Biochemist: The target is a single-stranded DNA-binding protein from an unclassified Corynebacterium: MPMHIMTTLVGHLTETPTLIKTKNSHLCKLRLASSRRVRRSHMHENVIANSDTEWVDTDTLFIDVECWGQLALNAKQSLIKGRPVLVHGYIFTQSWIDKETQQSRSKAVMRAHYIGLELSRYVVGSRKSLAGETTYSSYDELPVPHSSELPEIDIDYSSQEDNVRIGV

The starting nanobody, numbered sequentially, is: EVQLQESGGGLVQAGGSLRLSCAASGSISGFLLMGWYRQAPGKQREVVAVILGKTIILYVDSVKGRFTISRDNAKNTVYLQMNSLKPEDTAVYYCNVAGGGKDATAEWGKGTLVTVSS

The predicted pose of the binder on its target:
């Protein structure tokens, strides 16, 4: 019987992640602003669907996210304020006694098992994280594109007949 | 600090329904998380259903399709509609709320007992 409910949230970081060294591990704290977009009108869906102004945020939530271990180290190295991310994990409640008021307090926190950069607006290079005493060069192993030129096209269907549809 | 009072539990036969209510002493509209939890004898408290933010609703798999969580902000009340009840649903049910930061919180209440007989 699961103790937690798993979910995925998509949004952006409202601040640069904080990395904390604990007794046995590392903890990275993130703050996520997550929103859903919905259509504003239903009069003519095809006409309205072609306009960016028809999509609005209907529910923005702000939630603390934490992750541990190597993921924490990688998140700190990979992410800064403003980056779009998707986070998959579970939500739990942390509770404590407020030192100043002596009242019980609690907050909802997401424990992330997976964090990804959301690529709709970012191009990224990457390298495998270092493990143990193995040291690789700090240079990126994948180039970060510096040009607005289109990437090489592996397969091009643009010359096909109209009755063949790819990617629709 | 918001005080929570659960009610609506009772004895019901398998296949039956109950509606639980969680009345809050103050506004619940500002909380990030509102939820129902349950604890069977000898087991840890587990999540049943939550409302995250304004519109996200999550259920544990064992109750999907049978239970519905909802809220009425004007009445400061959270509800759990429980249909098609099974003996495995027997537990003390609690509600709780939590903020998204250093917001005020509520203590766990005494809960409301749900007993589902076969």
């Amino acid at each position: 019987m699961p103790m937690h409910i798993m979910t995925t949230l998509v949004g952006h970081l409202t601040e640069t992640p904080t990395l904390i060294k604990t007794k046995n591990s590392h903890l990275c704290k993130l703050r996520l602003a997550s929103s859903r977009r919905v259509r504003r009108s239903h009069m003519h869906e095809n006409v309205i669907a072609n306009s960016d102004t028809e999509w609005v945020d209907t529910d923005t939530l702000f939630i603390d996210v934490e992750c541990w271990g190597q993921l924490a180290l990688n998140a700190k190295q990979s992410l800064i304020k403003g980056r779009p991310v998707l986070v998959h994990g579970y939500i739990f409640t942390q509770s404590w006694i407020d030192k100043e008021t002596q009242q019980s307090r609690s907050k909802a926190v997401m424990r992330a098992h997976y964090i990804g950069l959301e690529l709709s607006r970012y191009v990224v290079g990457s390298r495998k994280s270092l493990a143990g005493e193995t040291t690789y060069s700090s240079y990126d192993e994948l180039p970060v594109p510096h040009s607005s030129e289109l990437p090489e096209i592996d397969i091009d269907y643009s010359s096909q007949e109209d009755n063949v549809r790819i990617g629709v | 600090e918001v005080q929570l009072q659960e009610s609506g539990g009772g004895l019901v036969q398998a296949g039956g329904s109950l509606r639980l209510s969680c009345a809050a002493s103050g506004s619940i509209s500002g909380f990030l998380l509102m939820g129902w939890y349950r604890q069977a004898p000898g087991k840890q408290r587990e999540v049943v259903a939550v409302i995250l933010g304004k519109t996200i609703i999550l259920y544990v798999d064992s109750v999907k399709g049978r239970f519905t969580i909802s809220r009425d902000n004007a009445k400061n009340t959270v509800y759990l509609q429980m249909n098609s009840l099974k003996p495995e649903d027997t537990a003390v049910y609690y509600c709780n709320v939590a903020g998204g930061g250093k917001d005020a919180t509520a203590e766990w209440g005494k809960g409301t007992l749900v007993t589902v007989s076969s």

Structural biologist: All structures and binding effects here are computed, and only experiments could confirm them.

Biochemist: The first round makes L52→I and Y59→W in the binder's CDR2. L52 rests against target L61 and I91, while Y59 grazes target I5. What happens?

Structural biologist: The design ranks far lower, with no reliable pose. Either altered branching or the bulkier ring could be responsible. The start remains the running best.

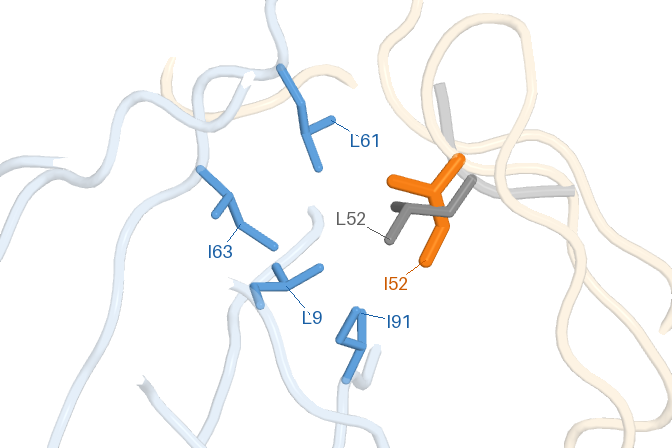
L52→I near target L9, L61, I63 and I91, with old side chains gray, new ones orange and target residues blue. Only one of the repeated predictions is pictured each time, with dashes for its possible hydrogen bonds; the discussion ignores those that don't recur across predictions.

Biochemist: Next come T55→I in CDR2 and D103→G in CDR3. T55 hydrogen-bonds to target D59, and D103 brushes target R105 and S106.

Structural biologist: The modelled interaction gets stronger, making this the running best. I55 keeps the backbone bond to D59 and packs against it and target R36, while G103's backbone bonds to R105. Added nonpolar surface or backbone freedom may help.

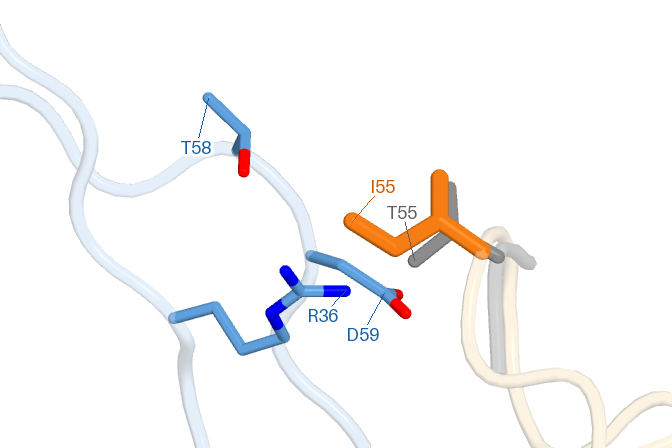
T55→I beside target R36, T58 and D59.

Biochemist: What about T105→Y and E107→I in CDR3? T105 lies against target S104 and R105, and E107 skims S104.

Structural biologist: That ranks lower and is dropped. Y105 gains a backbone bond to target S106, but I107 makes no lasting contact, and binder K54 and I55 lose their backbone bonds to target D59. Accommodating the ring may displace CDR2.

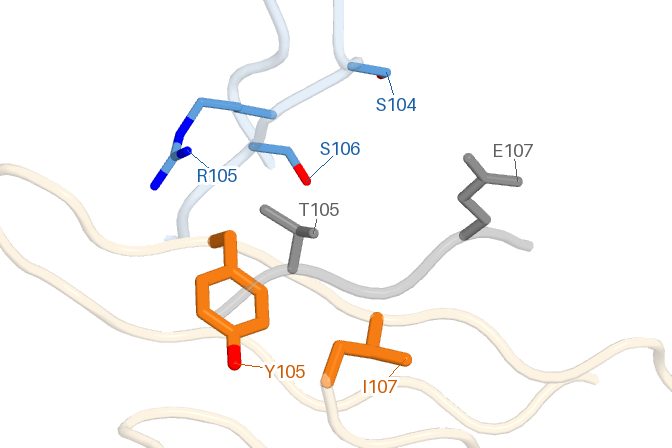
T105→Y and E107→I near target S104, R105 and S106.

Biochemist: And T105→A alone, at that same contact with target S104 and R105?

Structural biologist: It ranks higher and becomes the running best. Alanine touches the target only lightly, but binder G99 and G101 gain backbone bonds to target S106 and K107, although G100 loses one to target R31. A smaller side chain probably lets CDR3 settle along the strand.

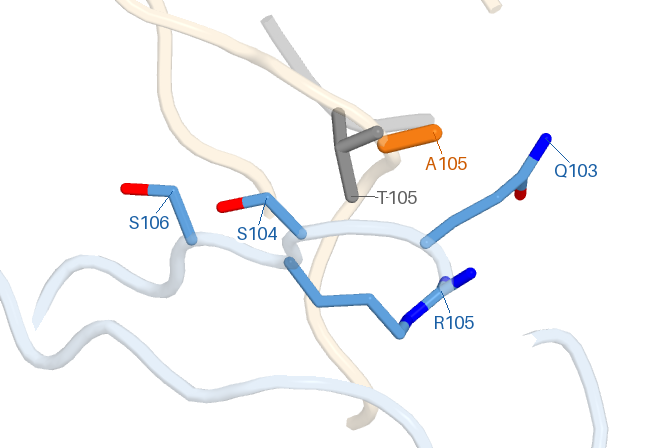
T105→A beside target Q103, S104, R105 and S106.

Biochemist: In CDR2, what do L58→Y and Y59→I do? L58 sits on target I5 and T7, and Y59 just reaches I5.

Structural biologist: The modelled interaction gets much weaker, with no dependable pose, so neither stays. Tyrosine may crowd the leucine's site, or losing Y59 may unsettle the binder.

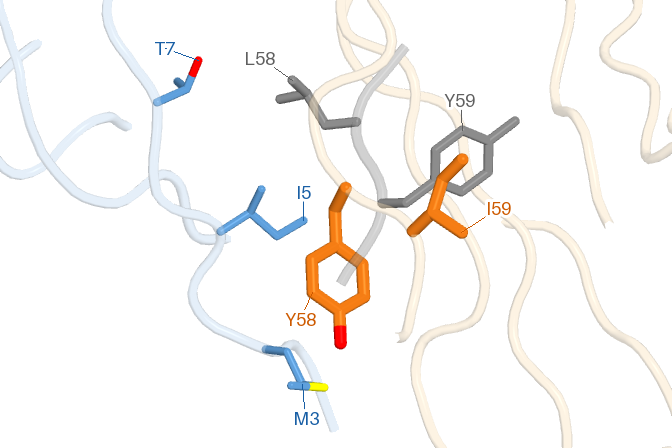
L58→Y and Y59→I near target M3, I5 and T7.

Biochemist: Now I56→R joins L58→F. Binder I56 grazes target L9 and L61, and L58 again starts on I5 and T7.

Structural biologist: This ranks far lower, lacks a convincing pose and is discarded. An aromatic at 58 is again suspect, but so is a charge beside two leucines.

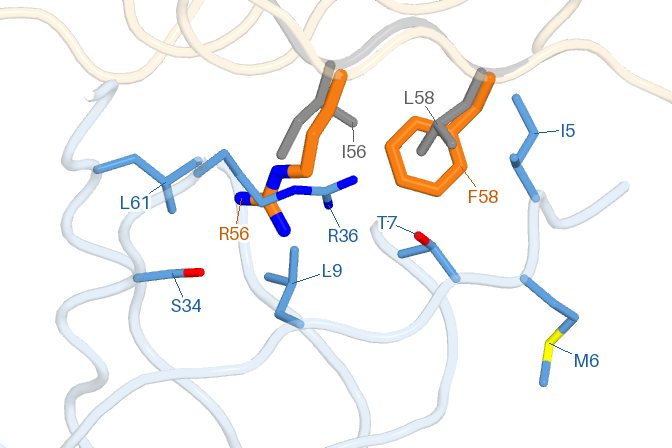
L58→F and I56→R overlaid on the earlier pose, near target I5, T7, L9 and L61.

Biochemist: CDR3's G99 makes backbone bonds with target S106 and A108. How does G99→Y fare?

Structural biologist: It ranks about level, so the running best stands. Y99 keeps only the A108 bond, while binder G103 pairs with S106, G100 regains target R31 and K102 meets target W96. Binder L32 and A98 lose some packing, so the changes seem to cancel.

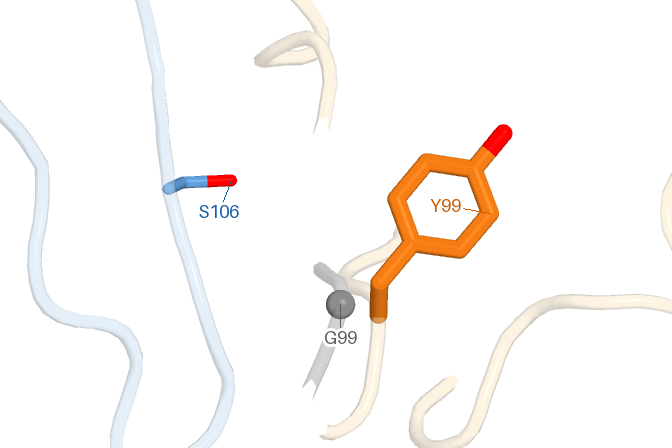
G99→Y beside target S106.

Biochemist: This round combines L32→D and L33→I in CDR1 with I55→T and A106→S. On the target, L32 contacts L61, I63 and A108; L33 contacts I91 and A108; I55 contacts R36 and D59; and A106 pairs with S104's backbone.

Structural biologist: The design falls far down the ranking, without a trustworthy pose, and is dropped. Burying aspartate in a hydrophobic patch is a plausible cause, though it isn't isolated.

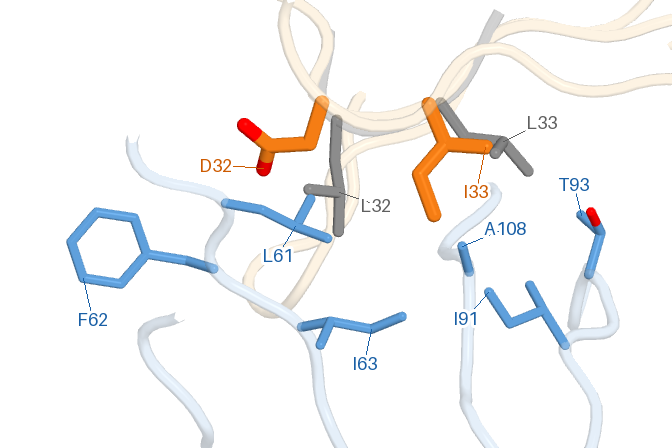
L32→D and L33→I near target L61, I63, I91 and A108.

Biochemist: What of L33→M with A106→E, changing the residues against target I91 and A108 and along target S104?

Structural biologist: The modelled interaction is much weaker, and both are left behind. No clear pose emerges to show whether the flexible methionine or the larger, charged glutamate matters more.

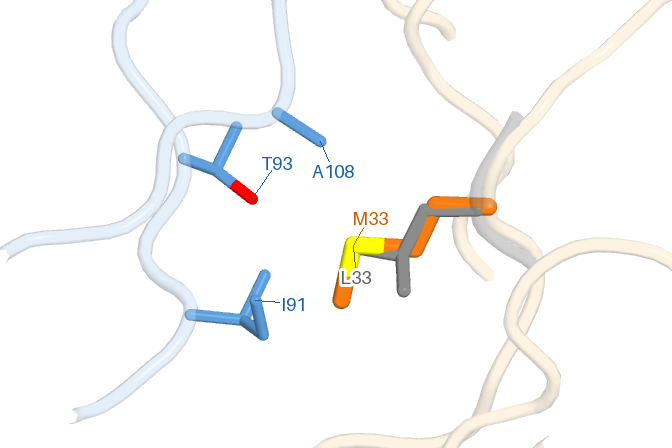
L33→M overlaid on the earlier pose, near target I91, T93 and A108.

Biochemist: Next are G30→D and M34→I in CDR1, V50→I in CDR2, and G99→Y. G30 and M34 have no persistent target contact, V50 touches target I5, and G99 bonds to target S106 and A108.

Structural biologist: Together they rank higher, and all enter the running best. Y99 keeps the A108 bond, and binder G100, K102 and G103 again engage target R31, W96 and S106. D30, I34 and I50 make no stable target contact, so contacts don't explain the gain. Since G99→Y alone is neutral, they may help by shaping the loops.

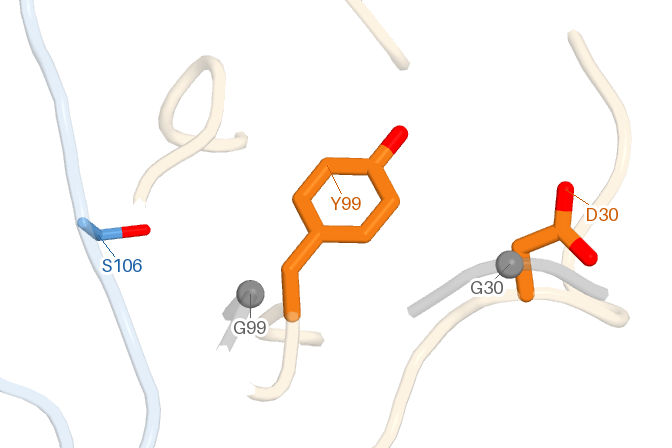
G99→Y and G30→D, with target S106.

Biochemist: Then I55→T, Y99→G, G101→R and G103→S? On the target, I55 meets R36 and D59, Y99 bonds to A108, G101 skims S106 and K107, and G103 bonds to S106.

Structural biologist: They rank far lower, with no credible pose, and none is kept. CDR3 may need those two glycines to bend, though the two reversions confound that reading.

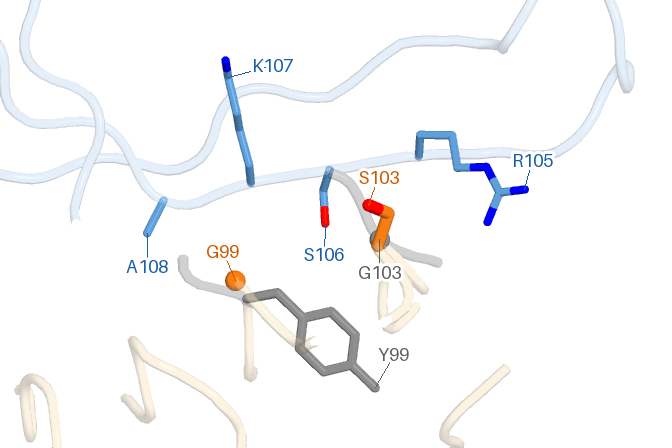
G103→S and Y99→G overlaid on the earlier pose, near target R105, S106, K107 and A108.

Biochemist: Consider L52→Y and G53→R in CDR2. L52 nestles against target L9, L61 and I91, while G53 brushes target D59 and L61.

Structural biologist: The modelled interaction gets much weaker, so the running best holds. The binder adopts a different pose: Y52 hydrogen-bonds to target H12 and A33, and R53 forms a salt bridge with target D57 but approaches the like-charged R37. The original site probably cannot fit this much bulk.

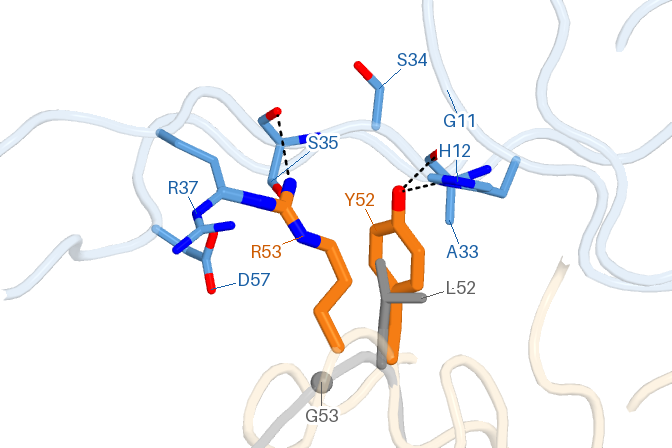
L52→Y and G53→R near target H12, A33, R37 and D57, with the old binder overlaid on the new pose.

Biochemist: How about L32→M and G103→Y? L32 lies on target L61 and I63, and G103 pairs with target S106.

Structural biologist: The pair ranks far lower and is set aside, with its placement uncertain. Methionine may fit the patch poorly, or tyrosine may hinder the loop's turn.

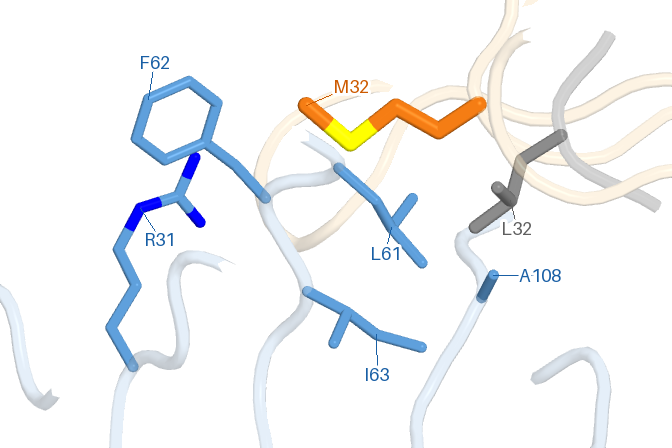
L32→M near target L61, F62, I63 and A108.

Biochemist: Binder A105 now packs against target S104 and R105 and shares a backbone bond with S104. What does A105→D do?

Structural biologist: It makes the modelled interaction much weaker, so alanine stays. D105 contacts target Q103 and S104 but loses the backbone bond and forms no salt bridge with R105. Binder G103 trades target S106 for R105, and K102 leaves target W96. Small size apparently matters more here than complementary charge.

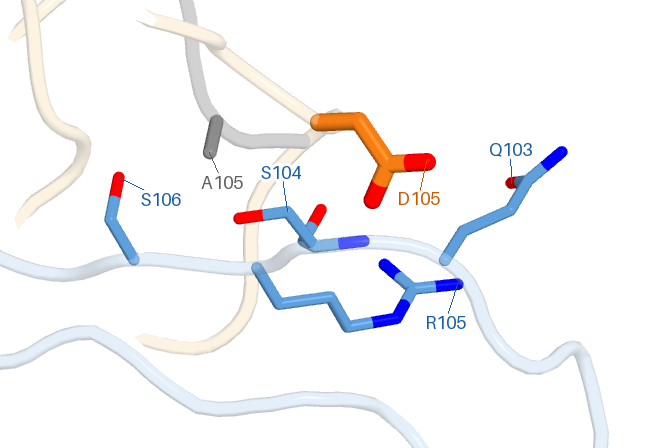
A105→D beside target Q103, S104, R105 and S106.

Biochemist: Now L52→I, I56→F, L58→N and G101→D. On the target, L52 contacts L9, L61 and I91; I56 grazes L9, D59 and L61; L58 covers I5 and T7; and G101 skims S106 and K107.

Structural biologist: The combination ranks lower and isn't retained. D101 makes a salt bridge with target R31 and N58 bonds to target M6's backbone, but I52 keeps only I91, N58 loses T7, and F56 remains peripheral. Binder K54 and G100 also lose backbone bonds. The new polar contacts seemingly cannot repay those losses.

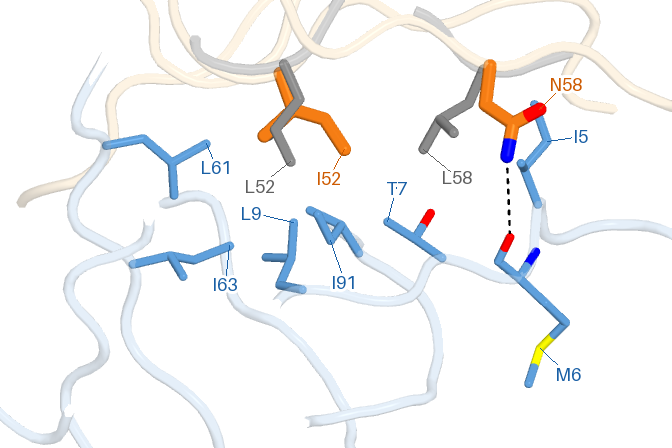
L52→I and L58→N near target I5, M6, T7, L9, L61 and I91.

Biochemist: What follows from L32→G, L52→R, A98→G and A104→T? L32 and L52 share the patch around target L61, A98 touches target T93 and A108, and A104 brushes target S104 through S106.

Structural biologist: A far lower rank and no settled pose, so all are dropped. Removing nonpolar side chains while introducing a charge probably disrupts the hydrophobic core of the interface.

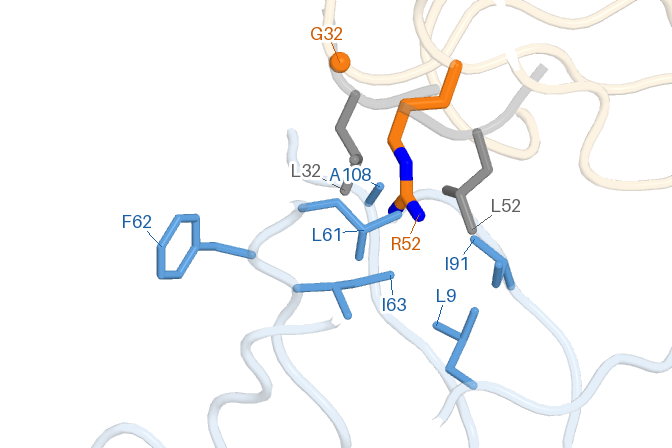
L52→R and L32→G overlaid on the earlier pose, near target L9, L61, I63 and I91.

Biochemist: And G53→K with A105→H? G53 lightly touches target D59 and L61, and A105 lies along target S104 and R105.

Structural biologist: The modelled interaction weakens sharply, leaving the running best unchanged. K53 packs on target T60 and L61, and H105 on S104 through S106, but the backbone bond to S104 disappears. Binder L33, L52 and K54 lose contacts too, suggesting the added bulk shifts the binder.

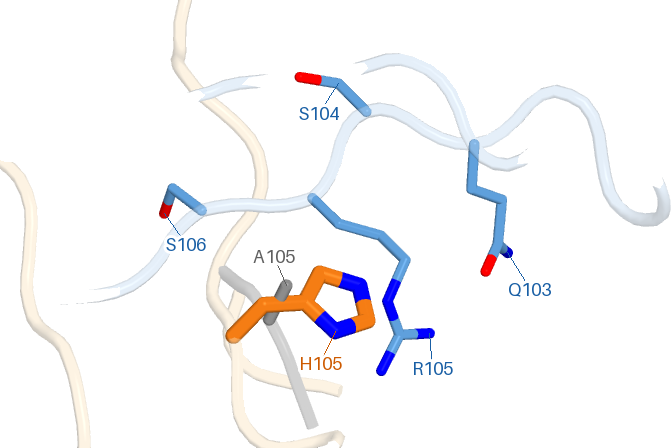
A105→H near target Q103, S104, R105 and S106, with the old binder overlaid on the new pose.

Biochemist: What about G53→K with G100→S? G53 sits by target D59 and L61, and G100's backbone bonds to target R31.

Structural biologist: That ranks far lower, has no reliable pose and isn't kept. Either glycine may supply needed clearance or flexibility.

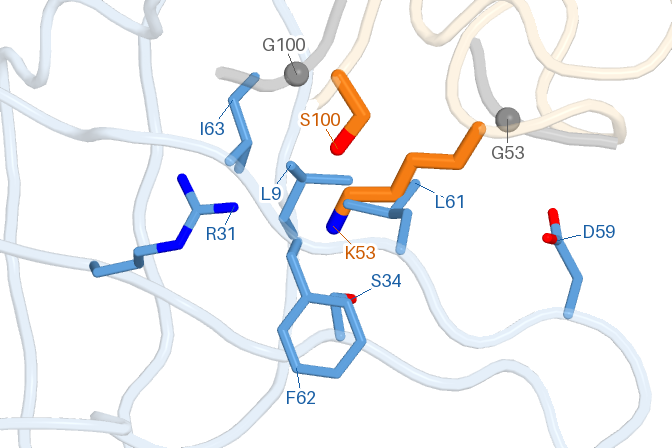
G100→S and G53→K overlaid on the earlier pose, near target R31, D59 and L61.

Biochemist: Which design is best overall?

Structural biologist: The one carrying G30→D, M34→I, V50→I, T55→I, G99→Y, D103→G and T105→A. It ranks far above the start, with a confidently predicted interface: EVQLQESGGGLVQAGGSLRLSCAASGSISDFLLIGWYRQAPGKQREVVAIILGKIIILYVDSVKGRFTISRDNAKNTVYLQMNSLKPEDTAVYYCNVAYGGKGAAAEWGKGTLVTVSS

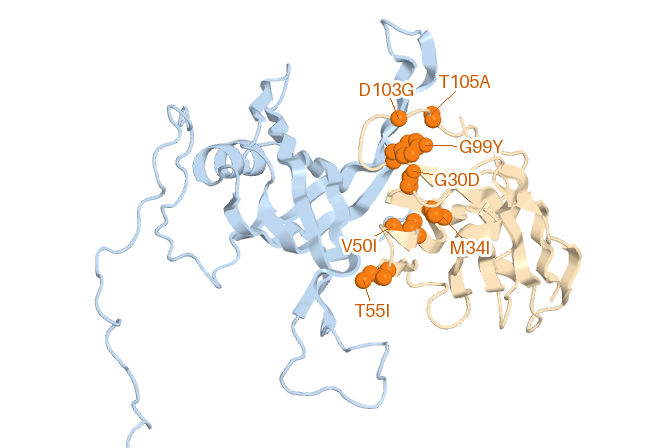
The final complex, with the target pale blue, the binder pale orange and side chains differing from the start as orange spheres.

Biochemist: So what does this target want from a binder?

Structural biologist: The predictions favor aliphatic side chains against its strands: binder L32, L33 and L52 over the patch formed by target L9, L61, I63, I91 and A108, and L58 on target I5 and T7. Binder I55 adds packing against target R36, while its backbone and K54's bond to target D59.

CDR3 contributes largely through its backbone, with binder Y99, G100, G103 and A105 bonding to target A108, R31, S106 and S104 respectively. The models prefer alanine at binder position 105, accept glycine or tyrosine at 99, and favor keeping glycine at 53, 100, 101 and 103. They argue against charges or aromatic rings in place of the interface leucines, and against bulk at 53 or 105. Most of those replacements come in groups, so the single-replacement evidence is clearest at 99 and 105.